Student: The target is a gamma-glutamylcyclotransferase AIG2-like domain-containing protein from Dothideomycetes.

Target sequence: MASYALSIAVFGDGEDPNHRSHWGFLTFMPGSSVGNLLQVQLLSLRGLVYQYEYLTGQPLDSQSCEGRVLLGYIDTSKYHQVVKIISEEPAPRNNRDRCQDWILECVIGLEAEELLPPGTSDWIQDIIGKPSKDVATAVGARWTPNRR

Starting minibinder: MTKEEMLERLEKSVKEAESVDEAKDYAVIYIDQGPDPMFAIRVVAAALSKFPSQELYDFIRGRVDAAGFEPPYQERLEKILEKGRKKVEQ

Co-folded model of the target and the binder:
Amino acid sequence: MASYALSIAVFGDGEDPNHRSHWGFLTFMPGSSVGNLLQVQLLSLRGLVYQYEYLTGQPLDSQSCEGRVLLGYIDTSKYHQVVKIISEEPAPRNNRDRCQDWILECVIGLEAEELLPPGTSDWIQDIIGKPSKDVATAVGARWTPNRR
Amino acid sequence: MTKEEMLERLEKSVKEAESVDEAKDYAVIYIDQGPDPMFAIRVVAAALSKFPSQELYDFIRGRVDAAGFEPPYQERLEKILEKGRKKVEQ
């Protein structure tokens, strides 16, 4: 039975409180060196307007990536359902929410469909805004650092 | 929306920035925290074109140096930075 790992990739160290790390979902088959990146990217600071992207063939260990947080495993038969839920979560454009807030809303949706374990959104909410090293400490064994 | 359309929208946003500080914010977001170097390249080019400023140049140069982009992207950034340096000095 094949399963995708579903993780949050953390880009940038987030040490400046005015510039939190960028987060994106990273899905990959265990053992692969590439995966899919599902994320929102900022297009305008005026209104904090983001745009959803689905990218394939993305390296797990990219330039600005500090590491990733494992959320869970998705049976291959449910992968399209996971992608659909993520892609349908409205990208931020309300001059308040940013990529990490969008990630949390996606996790809430996935949890509600029982595609992630109960309580996942609670502990994700607790790490929003933390520098990457504090995220790593908080999530412990779920963390995989970039292999730089 | 296509990746090129996203890049064009981002470039427009940077060119509409009203201050060096706003341009610096875009630079941090895409240099330090961006997963895609092509977005960083577009931001740097647009920002330095909009604001030929020693302050902005020094800020962006420092962040690019710290980031350590892979060679094909770093080479493009070096060319853009050199053009920006010359505009500030001239």

All the structures and binding outcomes we discuss are computed predictions, not measurements.

Should the binder mutation Gln33Asn go into affinity maturation?

Tutor: Yes, it is predicted to boost binding, so it joins the parent sequence. On binder helix 2, both amides hydrogen-bond to the backbone of target His19 and Arg20, but asparagine also touches target Gly12. Nearby, binder Pro35 trades target Leu37 for Gln41. The shorter side chain may fit this target loop more snugly.

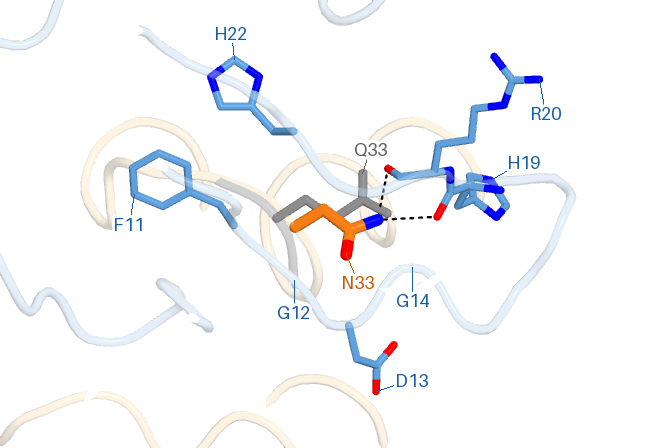
Gln33Asn near target Gly12, His19 and Arg20, with the old side chain gray, the new one orange and target residues blue. Throughout, dashed lines are the polar contacts of just the one model drawn; the text goes by what most predictions agree on, which may be fewer bonds.

Student: What is the expected effect of Arg9Met?

Tutor: Essentially none, so Arg9 stays. Either side chain on helix 1 rests against target Leu43, which suggests that the contact depends on arginine's hydrocarbon stem more than its charge.

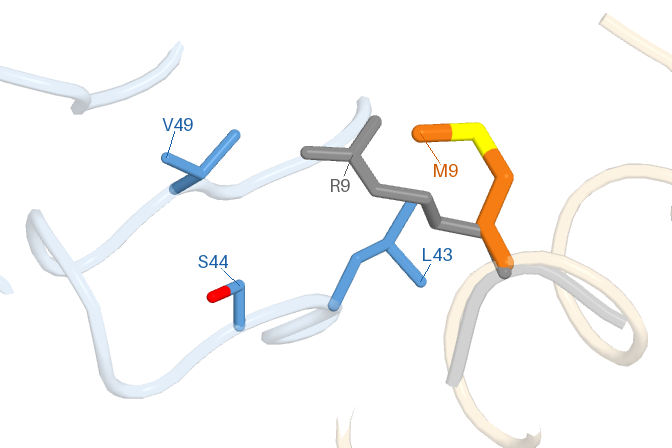
Arg9Met beside target Leu43 and Ser44.

Student: Before I order Tyr26Ala, does it hurt binding?

Tutor: Yes, predicted binding suffers badly. From helix 2, tyrosine lies against target Ser44 and Leu45 and hydrogen-bonds to the Leu45 backbone. Alanine only grazes Leu45, and binder Leu10 also loses touch with target Leu43. A methyl group is probably too small to cover this surface.

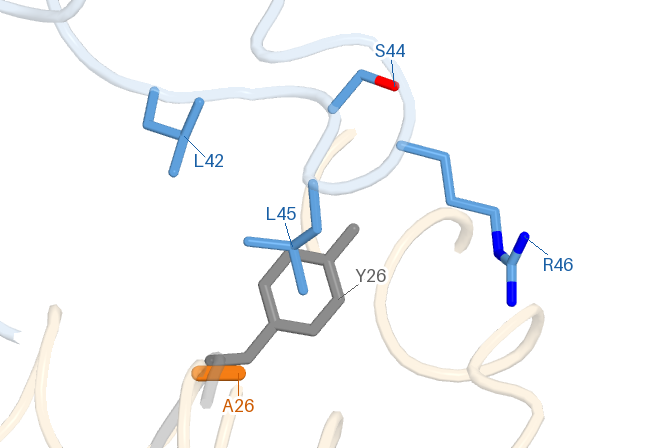
Tyr26Ala with target Leu42, Ser44 and Leu45.

Student: Should Met6Asn go forward?

Tutor: No, it is predicted to undermine binding. Methionine on helix 1 spans the target's strand residues Gln41, Leu43, Gln51 and Glu53. Asparagine keeps Leu43 and hydrogen-bonds to Glu53, but loses the other packing. The contacts gained with Gln33Asn disappear too. A polar bond apparently cannot replace the coverage of a long, nonpolar side chain.

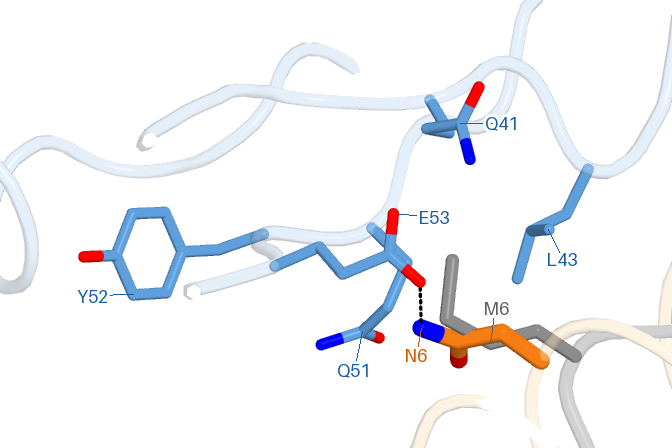
Met6Asn facing target Gln41, Leu43, Gln51 and Glu53.

Student: For my report, what should I expect from Asp25Lys?

Tutor: It is expected to diminish binding sharply. Aspartate on helix 2 hydrogen-bonds to target His19. The lysine variant has no reliably predicted placement, so its contacts cannot be read. A long, positive side chain may be unwelcome here, but that is an inference.

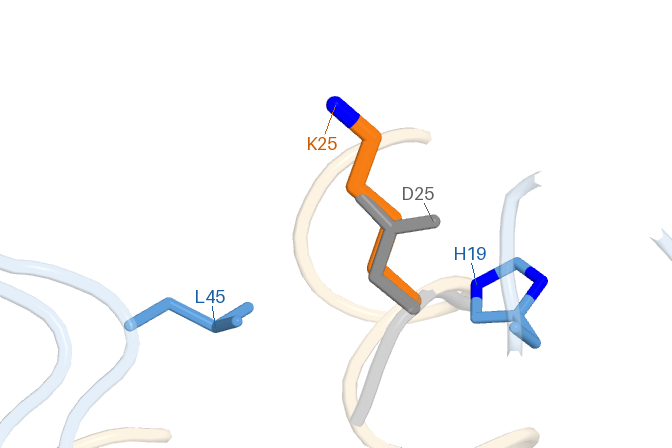
Asp25Lys laid onto the parent's pose, near target His19 and Leu45.

Student: Does Val28Phe do any harm?

Tutor: No, it is predicted to be essentially neutral, and Val28 stays. Both helix 2 residues lean on target His19, so the ring finds no new partner. Binder Asn33 loses its contact with target Gly12 and its bond to the His19 backbone, at no evident net cost.

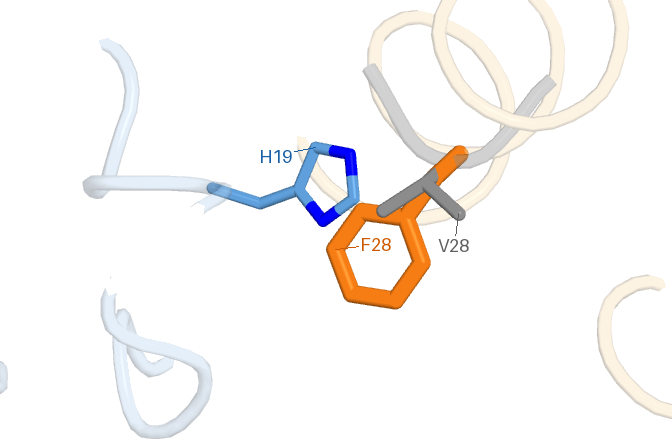
Val28Phe next to target His19.

Student: Does Tyr26Trp belong in the maturation round?

Tutor: It is optional, as modelled binding seems unaffected, and the parent sequence keeps tyrosine. Tryptophan gives up the backbone hydrogen bond but spreads across target Leu42, Leu43, Ser44 and Leu45, while binder Leu10, Ser13 and Phe39 lose some packing. Taken with the alanine variant, this suggests that aromatic bulk matters more than the hydroxyl.

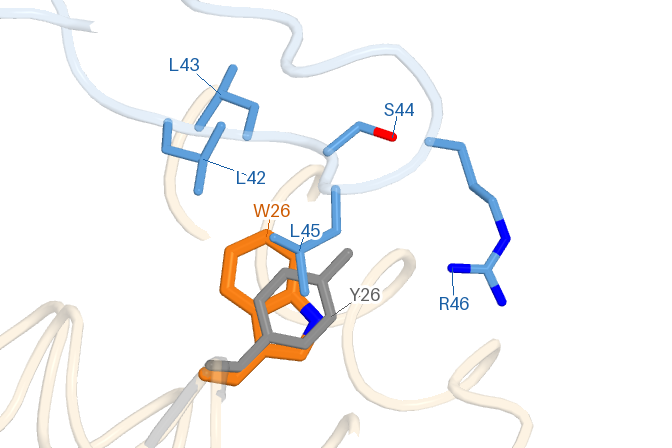
Tyr26Trp along target Leu42 through Arg46.

Student: In short, what is Tyr30His expected to do?

Tutor: It is expected to enhance binding, and it joins Asn33 in the parent sequence. Both rings reach from helix 2 to hydrogen-bond with the backbone of target Leu42, so the contacts do not explain the gain. Perhaps the smaller ring makes that bond more comfortably beside the strand.

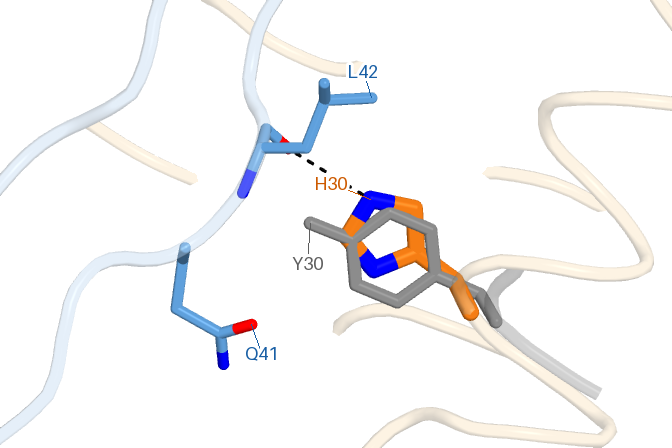
Tyr30His beside target Gln41 and Leu42.

Student: Before Asn33Met goes on the order sheet, does it weaken binding?

Tutor: No, the prediction is about level with the new parent sequence, which keeps Asn33. Methionine abandons the backbone bonds to target His19 and Arg20 and settles against target Gly12 and Gly14. Glycines leave the backbone accessible, so packing there may make up for the lost bonds.

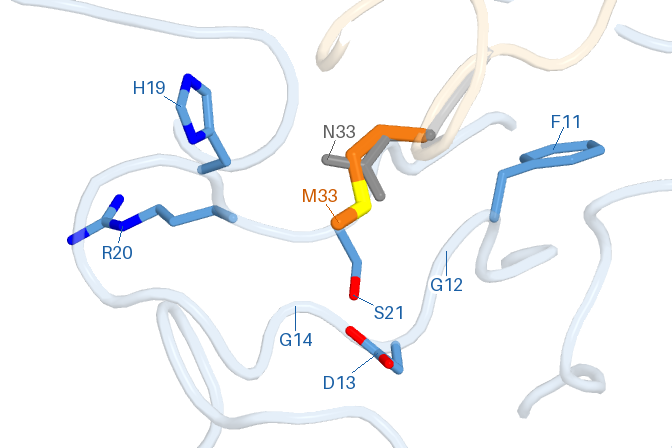
Asn33Met among target Gly12, Gly14, His19 and Arg20.

Student: Should I include Ala67Val in maturation?

Tutor: You could, but predicted binding is unaffected, so it is not carried forward. Alanine on helix 4 only brushes target Gln63, and valine makes fuller contact. Extra nonpolar surface against this polar loop residue seems to be worth little.

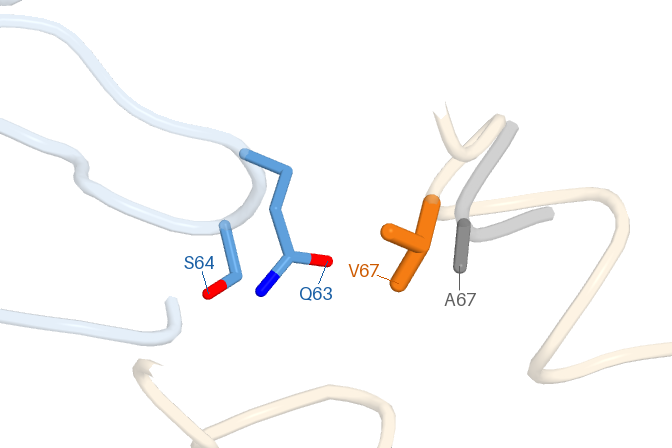
Ala67Val near target Gln63 and Ser64.

Student: What effect should I report for Phe39Leu?

Tutor: No real change is expected, so Phe39 stays. Both helix 3 side chains sit against target Gln41, suggesting that a ring is unnecessary. In the variant, target Glu53 gains a salt bridge with binder Lys3 but also lies near the like charge of binder Asp36, and these effects may offset each other.

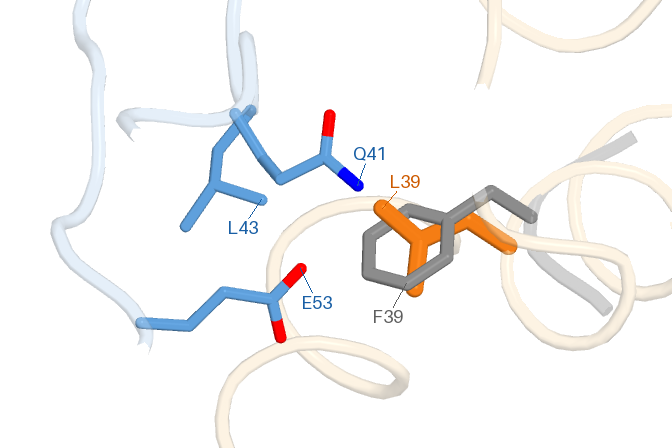
Phe39Leu with target Gln41, Leu43 and Glu53.

Student: Would Asp25Glu cost any binding?

Tutor: No, it is modelled as essentially neutral, and Asp25 remains. Glutamate loses the hydrogen bond to target His19 and rests on target Leu45 instead. That bond therefore looks replaceable, and lysine's trouble more plausibly comes from reversing the charge.

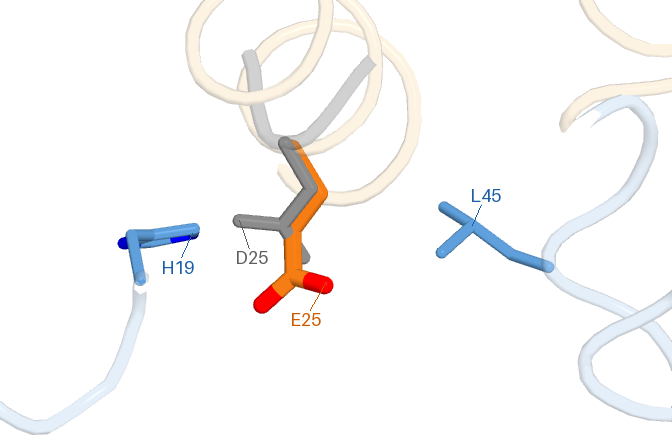
Asp25Glu with target His19 and Leu45.

Student: Is Glu22Tyr one for affinity maturation?

Tutor: It is optional, with computed binding about the same, and it is not adopted. Glutamate on helix 2 forms a salt bridge with target Arg46, whereas tyrosine lies against target Leu45. Binder Glu18 also stops packing against Arg46. The new nonpolar contact may balance those losses.

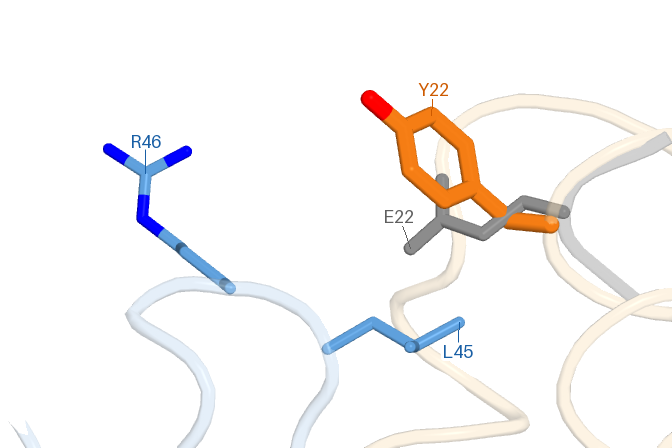
Glu22Tyr near target Leu45 and Arg46.

Student: What is the short answer on Phe39Tyr?

Tutor: It is expected to have no effect, so the parent sequence stands. Tyrosine keeps the contact with target Gln41 and adds packing and a hydrogen bond to target Glu53. However, binder Asp36 comes close to that same acid, and a new hydrogen bond may simply replace one with water.

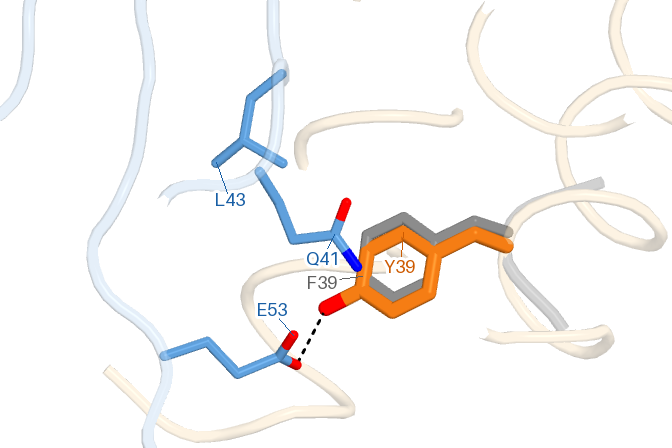
Phe39Tyr facing target Gln41, Leu43 and Glu53.

Student: If I order Glu22Trp, does binding suffer?

Tutor: No, it is predicted to be about neutral, and Glu22 stays. The salt bridge to target Arg46 goes, but the broad indole ring covers both that arginine and target Leu45, which may be an even trade.

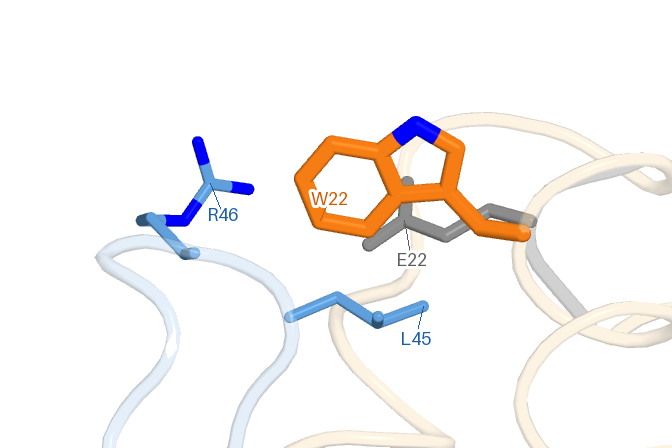
Glu22Trp beside target Leu45 and Arg46.

Student: Should Glu22Thr go into the round?

Tutor: It is optional too, since predicted binding holds steady, and the parent sequence is unchanged. Threonine loses the salt bridge and scarcely reaches target Leu45. Binder Ile29 picks up contact with that leucine, while binder Glu18 loses its packing against target Arg46. With an acid, large rings and a small polar residue all faring alike, position 22 seems to contribute little.

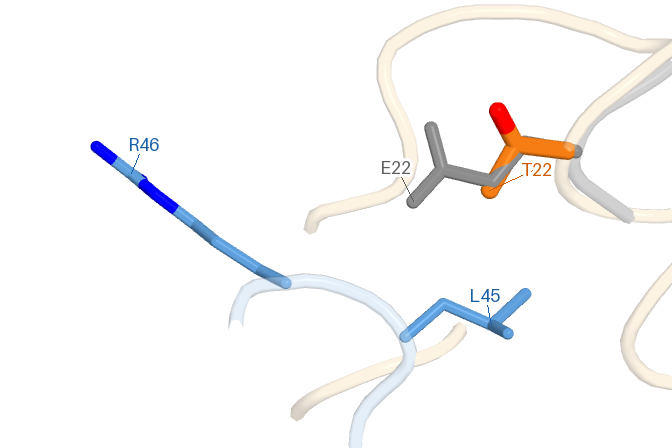
Glu22Thr with target Leu45 and Arg46.

Student: Which design is best overall?

Tutor: The one carrying Gln33Asn and Tyr30His, which is predicted to bind far better than the starting design and has a confidently modelled interface.

Final sequence: MTKEEMLERLEKSVKEAESVDEAKDYAVIHIDNGPDPMFAIRVVAAALSKFPSQELYDFIRGRVDAAGFEPPYQERLEKILEKGRKKVEQ

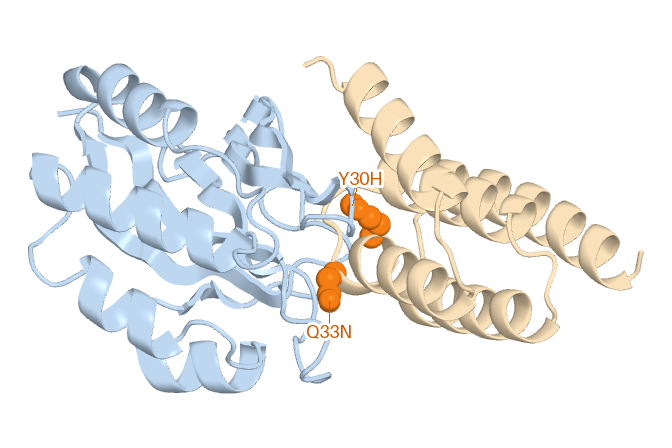
The whole final complex, with the target pale blue, the binder pale orange and binder His30 and Asn33 as orange spheres.

Student: So what does this target want from a binder?

Tutor: The predictions favor broad packing around the target's Gln41 to Leu45 stretch, together with hydrogen bonds to its backbone. Binder position 6 does better with long, nonpolar methionine, and position 26 with a large aromatic, either tyrosine or tryptophan. Histidine is preferred to tyrosine at 30 for bonding to the backbone of target Leu42. At 33, asparagine is preferred to glutamine beside target His19 and Arg20, though methionine does about as well with different contacts. At 25, either acidic residue serves.

Binder positions 9, 22, 28, 39 and 67 tolerate the mutations tried without gaining from them, so an added contact does not guarantee better predicted binding. The changes to avoid are shrinking position 26 to alanine, placing lysine at 25 and, less severely, swapping Met6 for short, polar asparagine.